The target is glucokinase from Psychromonas.

Target sequence: MLSVVADVGGTNIRLSVCDLETGELTKLREFACAEFITLDAALVQYFSTLQGEVKHLCIGIACPVENDHVVMTNLSWEFSKKSLKEKLKLESLYVINDYTAISLAVPQQFSLK

Starting minibinder: MSVIERLRRLLLEVFRELRRRGVDAGFLVEWIYLAHKVLDLAEERGASDEKIRRIIAELREIAESTDEEKHIRFFDEVKRSI

Predicted structure:
Amino acid sequence: MLSVVADVGGTNIRLSVCDLETGELTKLREFACAEFITLDAALVQYFSTLQGEVKHLCIGIACPVENDHVVMTNLSWEFSKKSLKEKLKLESLYVINDYTAISLAVPQQFSLK
Amino acid sequence: MSVIERLRRLLLEVFRELRRRGVDAGFLVEWIYLAHKVLDLAEERGASDEKIRRIIAELREIAESTDEEKHIRFFDEVKRSI
């Protein structure tokens, strides 16, 4: 059972595995966003390099994330959080705005419900 | 000890407490993401940056709270909302 964090920038996506015992990040990979038609295609490719099923995912994006439908302005990427979670068979999915990551005092902003 | 190293230790203290309380794995992943983003930002901007200092102060309040029941209730509420 694996946990992954994804940091989606304007041109690159960075992905790492979280160790839930130590809090360490490992298996860092960076891809050009332009290599993929969709965000889930990039995620699927990264997951295919791992040994095990990914069940927990956190995605940080520099765009509005309040709605279920997320649109990234510099990319032709858009997705439904609910659909992405179901397609990837995740137990939990957090999609957060990078600007709110600085605040740490407002965890309710990251609810998936 | 540097401010950034103190920040790293505070983030680890909160992480360990969350694990000890049995907080949901999804929330732990979110915490790890946020913690590493804070450390990246601190390394980029330096420890004197106003946003970094504010984040450290907020983390200190959470990590140094003497009311463990408030911590447990807060984390339990977040866990239930997920």

All structures and binding effects described here are computed, not measured.

Binder A25 and I32 lie in helix 2, A25 against target H56 and I32 against target C18 and G23. In what direction, if any, would A25E/I32E move predicted binding?

Result: Downward. No reliable pose emerges. Burying charge where nonpolar side chains sat is probably costly, though either change could be responsible.

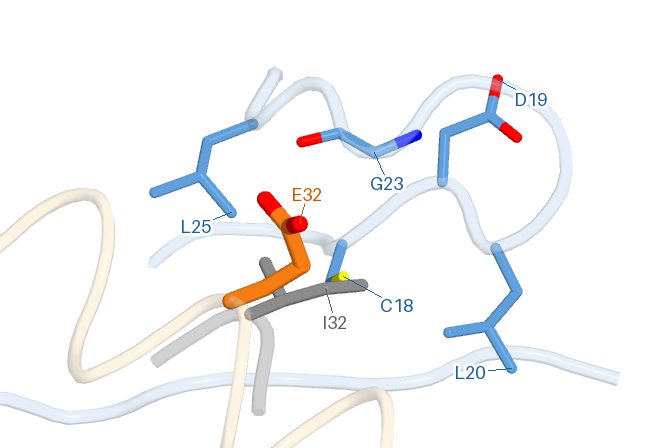
I32E near target C18, L20 and G23, with the old side chain gray, the new one orange and target residues blue. The close-ups each come from a single predicted structure, whose polar contacts are dashed; a bond that most other predictions lack is treated as absent in the text.

Binder F15, in helix 1, covers target L20 through G23, while V38, in helix 2, has no lasting contact. Is F15Q/V38R a predicted upgrade?

Result: No, a downgrade, with no dependable placement of the binder. Glutamine may be a poor substitute for the ring, but the arginine could also be at fault.

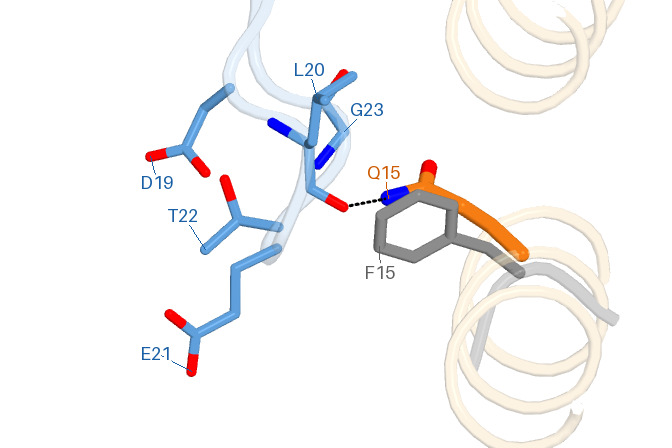
F15Q beside target L20, E21, T22 and G23.

Is modelled binding preserved, improved or reduced when that same binder valine alone changes, in V38G?

Result: Reduced, and the pose is uncertain. Lost contacts cannot explain this; glycine may destabilize helix 2, which supplies most of the interface.

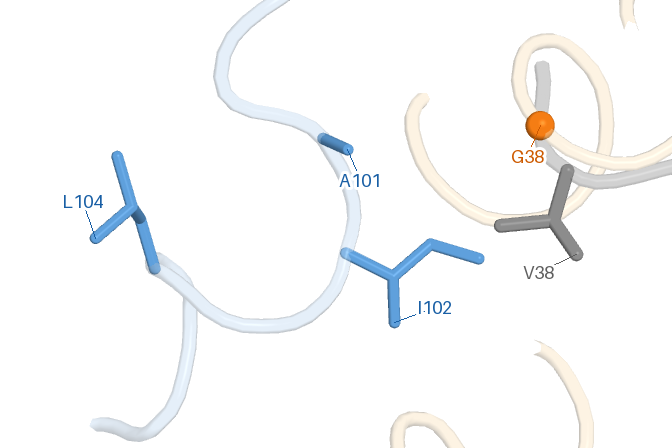
V38G with target A101, I102 and L104.

Binder Y33, in helix 2, lies across target V5, D7, C58, G60 and I96 and hydrogen-bonds to D98. What does Y33K do to predicted affinity?

Result: Reduces it, leaving no credible pose. Even with acidic residues nearby, a slender, charged lysine probably cannot replace a broad ring on these strands.

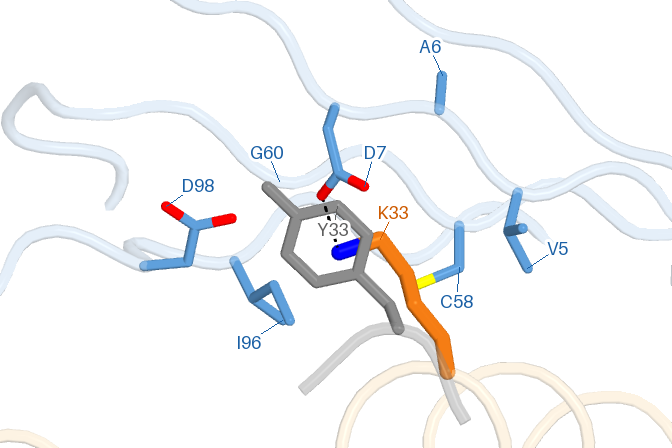
Y33K among target V5, D7, C58, I96 and D98.

Binder E30, in helix 2, rests against target Y94 and F110. Is E30D bad news for predicted binding?

Result: Yes, and the binder finds no convincing position. The charge is unchanged, so aspartate's shorter reach or weaker helix preference may be the cause.

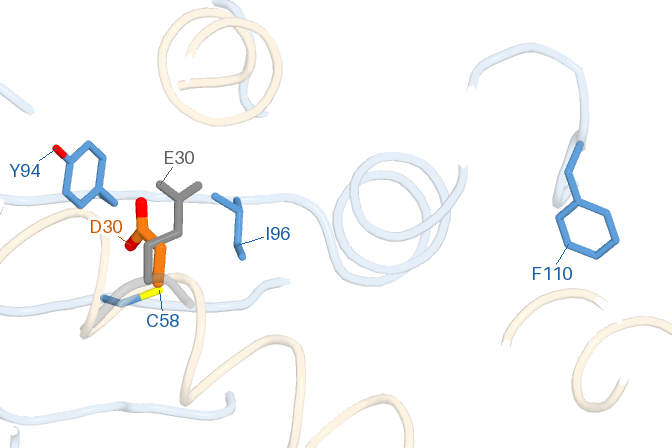
E30D near target Y94, I96 and F110.

I82, at the binder's C-terminal end, has no regular contact with the target. Which way would I82E move computed binding?

Result: It stays about where it was, and the starting design remains the parent. The pose shifts and binder E30 reaches target C58, but E82 stays off the interface, which probably makes its charge tolerable.

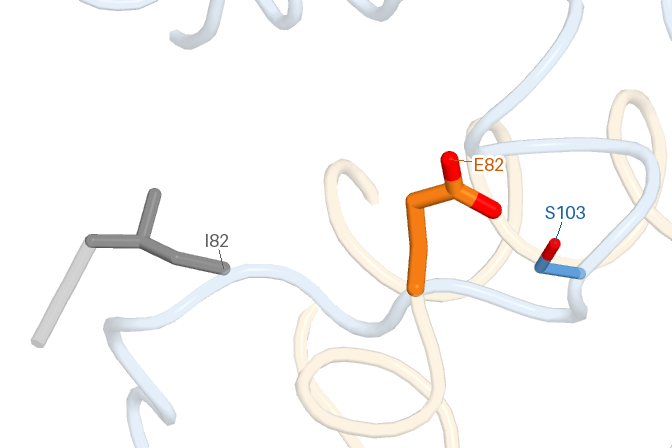
I82E near target S103, with the old binder overlaid on the new pose.

Binder Y33 spans the target's strands and bonds to D98, while I55, in helix 3, only grazes target L104. Is Y33F/I55V a predicted upgrade?

Result: No, more of a sidegrade. F33 keeps the packing without the hydrogen bond, and V55 loses its touch. In a shifted pose, binder E30 meets target C58 and binder K51 meets target Y99. The ring seems to matter more than its hydroxyl.

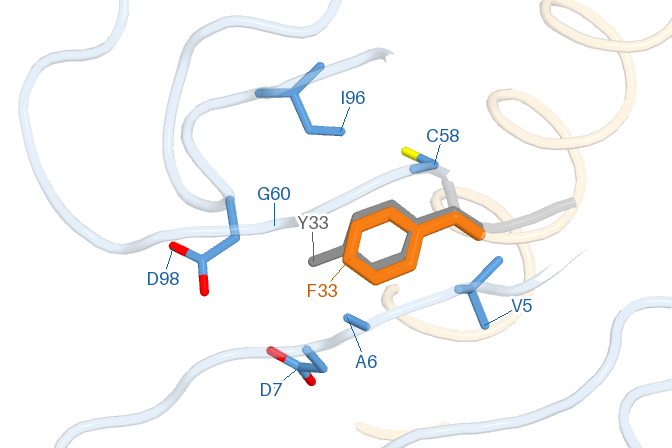
Y33F among target V5, D7, C58, I96 and D98.

In helix 2, binder I32 contacts target C18 and G23, and binder L34 contacts target I96 and F110. Is modelled binding preserved, improved or reduced following I32T/L34T?

Result: Reduced. T32 retains only C18, and T34 merely brushes I96. As the pose moves, binder L12 gains target G23 and E24, and binder V29 trades target L20 for S3. Two smaller, more polar side chains probably cover too little nonpolar surface.

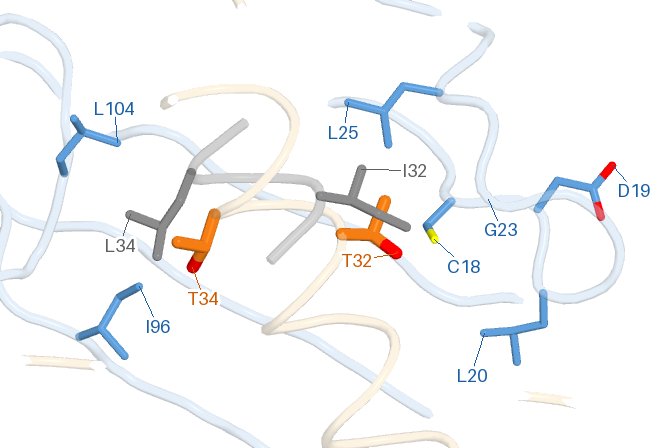
I32T/L34T with target C18, G23 and I96.

Binder I32 sits on target C18 and G23, while S81, in helix 4, has no stable contact. What does I32K/S81W do to predicted affinity?

Result: Reduces it sharply, with no trustworthy pose. As with glutamate, a charge at 32 may suit this patch poorly, though the bulky tryptophan could contribute.

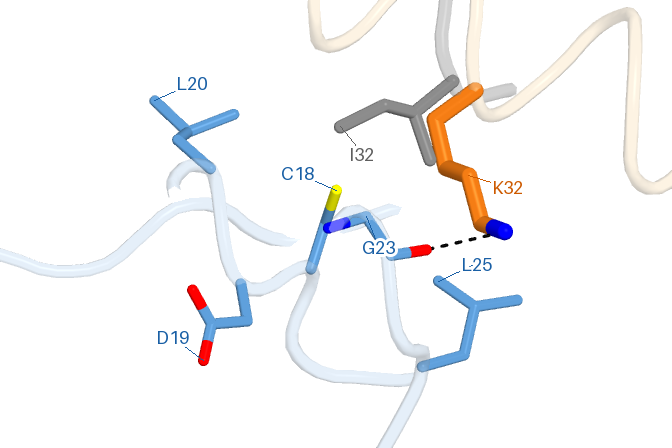
I32K beside target C18, L20 and G23.

Is I32L, at that same binder position over target C18 and G23, bad news for predicted binding?

Result: No, it is good news, and this candidate becomes the parent. L32 keeps both contacts. The pose adjusts so that binder E30 meets target C58 and binder I62 meets target Y99, while binder F15 leaves target E21. Leucine stays hydrophobic, and its different branching may fit the patch and the helix better.

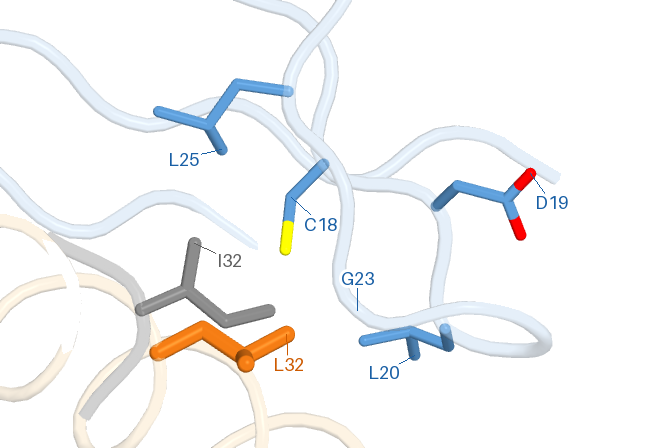
I32L beside target C18, L20 and G23.

In the parent, binder R19 in helix 1 lies against target E21, forming a salt bridge and a hydrogen bond to its backbone. In what direction would R19N move computed binding?

Result: Downward. N19 makes only a hydrogen bond to the backbone of target L20. In the altered pose, binder V29 gains target S3 and binder I62 loses target Y99. Asparagine probably lacks the reach and charge that E21 calls for.

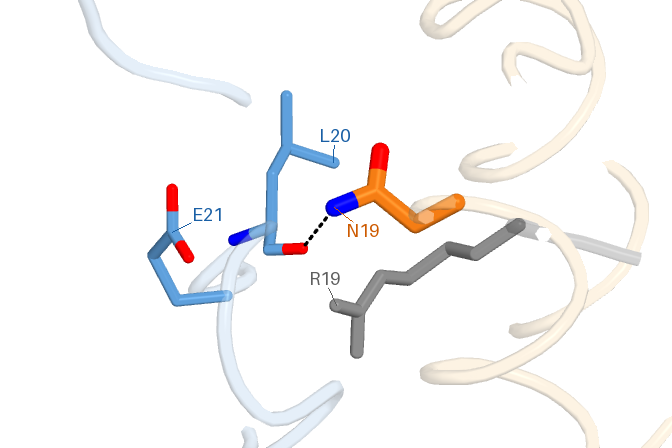
R19N near target L20 and E21.

Neither binder A47, in a loop, nor K79, in helix 4, consistently touches the target. Is A47V/K79F a predicted upgrade?

Result: Yes, a large one, and both changes pass into the parent. F79 settles against target Y99, while V47 stays off the interface. The pose shifts, with binder K37 gaining target D98 and binder I62 leaving Y99. Pairing two aromatic rings is a plausible explanation, but this candidate cannot separate the changes.

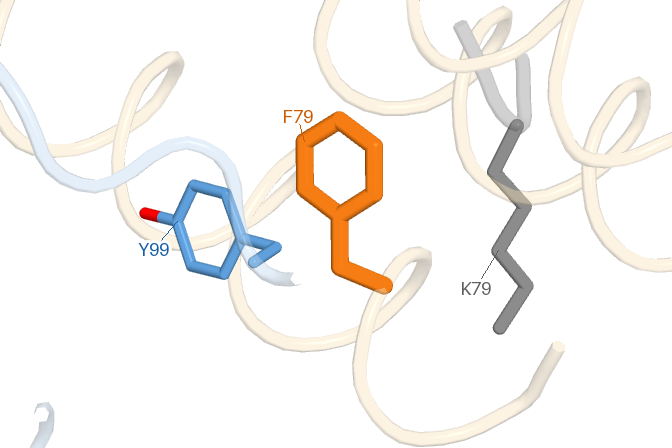
K79F beside target Y99, with the old binder overlaid on the new pose.

Binder V29, in helix 2, touches target L20 and H56. Is modelled binding preserved, improved or reduced following V29T?

Result: Improved, so T29 is carried forward. It keeps H56, gives up L20, and both touches and hydrogen-bonds to target S3. Threonine resembles valine in shape, and its hydroxyl apparently finds a suitable partner here.

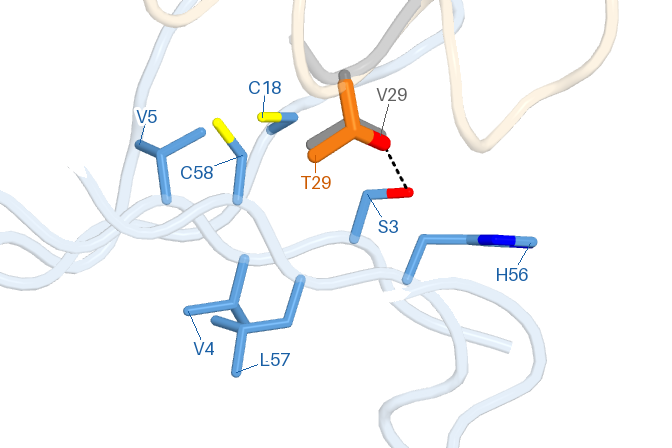
V29T near target S3, V5 and H56.

Binder D40, in helix 2, and E77, in helix 4, both lack persistent target contacts. What does D40E/E77D do to predicted affinity?

Result: Leaves it about the same, and the parent stands. D77 remains uninvolved. E40 forms a salt bridge with target R14 but approaches the like-charged target D7, while binder K37 nears R14 and leaves D98. Binder L41 and R45 also reach target Y99. Attraction and repulsion may roughly cancel.

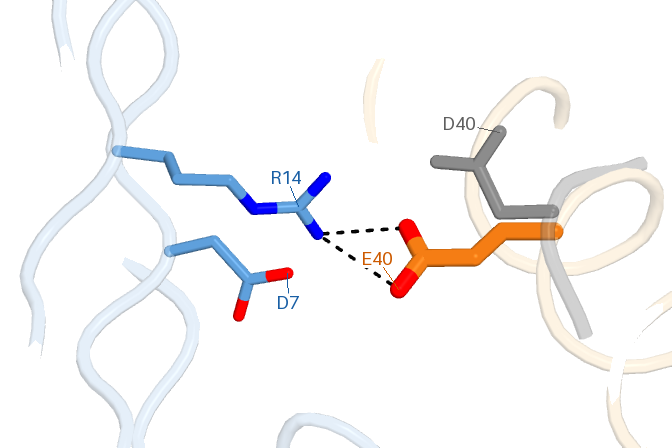
D40E with target D7 and R14.

Binder F79 rests on target Y99. Is F79L bad news for predicted binding?

Result: Yes, very bad news. L79 makes no lasting contact, and the binder repositions toward target F110 and L104. Binder R19 and D76 lose their hydrogen bonds to target E21 and Y99, and binder T29 leaves target H56. Since lysine also failed to engage Y99, the aromatic ring seems to anchor this end.

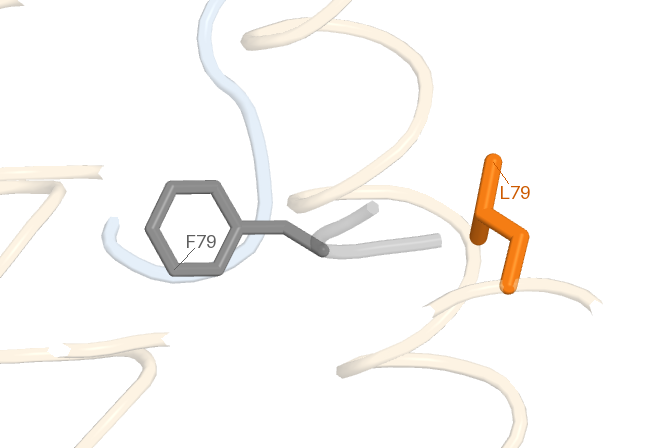
F79L with the old binder overlaid on the new pose and no target residue near enough to draw.

Binder F15 now covers target L20, T22 and G23. Which way would F15M move computed binding?

Result: Hardly at all. M15 only skims those residues, and binder R19 gains contact with target L20 but loses its hydrogen bond to E21. A flexible nonpolar side chain may be enough here.

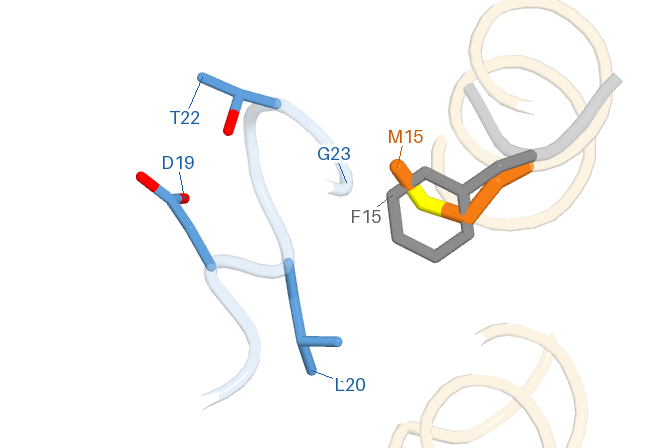
F15M beside target L20, T22 and G23.

Binder T66 sits in a loop without a steady partner on the target. Is T66V a predicted upgrade?

Result: No, a sidegrade. V66 also stays clear of the target, so exchanging a hydroxyl for a methyl probably matters little.

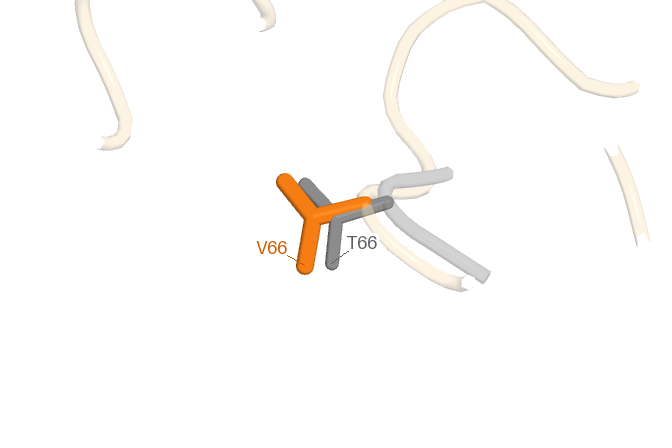
T66V, with no target residue near enough to draw.

Binder D40 and R60, the latter in helix 3, have no regular target contacts. Is modelled binding preserved, improved or reduced following D40E/R60E?

Result: Preserved. E60 stays away from the target. E40 again pairs with target R14 while nearing D7, and binder K37 again leaves target D98 and approaches R14. The mixed charges may offset the new salt bridge.

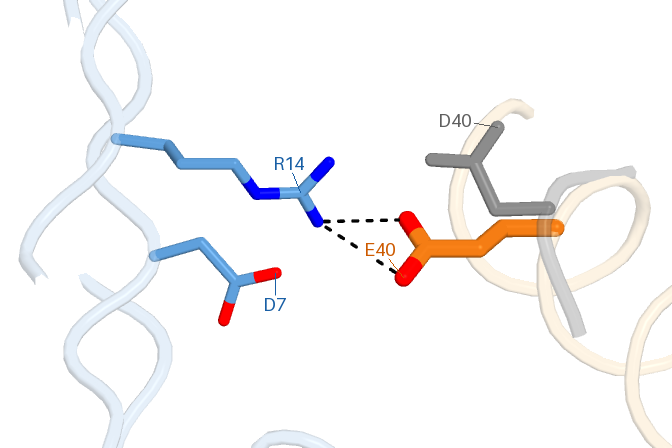
D40E with target D7 and R14.

Binder L28, in helix 2, just brushes target L20. What does L28M do to predicted affinity?

Result: Leaves it essentially alone. M28 loses that faint contact, binder R16 reaches target T22, and binder R19 lets go of target L20 and E21. The contacts do not explain why those losses cost so little.

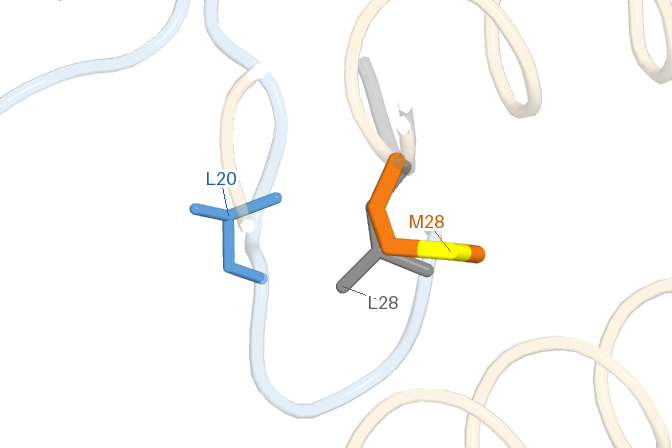
L28M near target L20.

The best design overall carries V29T/I32L/A47V/K79F. It is predicted to bind far better than the start, with a confidently modelled interface.

Its sequence: MSVIERLRRLLLEVFRELRRRGVDAGFLTEWLYLAHKVLDLAEERGVSDEKIRRIIAELREIAESTDEEKHIRFFDEVFRSI

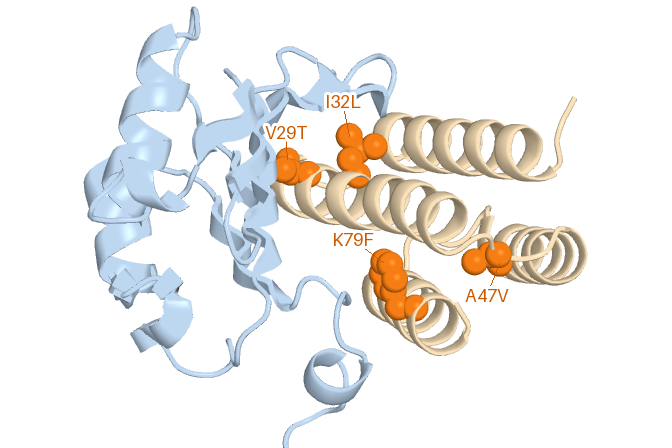
The whole final complex, with the target pale blue, the binder pale orange and side chains that differ from the start as orange spheres.

For this target, the predictions favor a helix laid across its strands. Binder position 33 wants an aromatic ring over target V5, C58, G60 and I96, and position 32 a leucine against target C18 and G23. Threonine at 29 offers a hydrogen bond to target S3, glutamate at 30 reaches target C58, Y94 and I96, and lysine at 37 pairs with target D7. On the flanks, the predictions favor phenylalanine at binder 79 against target Y99, arginine at 19 by target E21, and a sizable nonpolar residue at 15.

They disfavor lysine at binder 33, aspartate at 30, asparagine at 19, glycine at 38 and especially leucine at 79. Charged or small polar residues at 32 also look unwise, though each was tried alongside another change. A salt bridge to target R14 brings no predicted gain when it also puts like charges close together.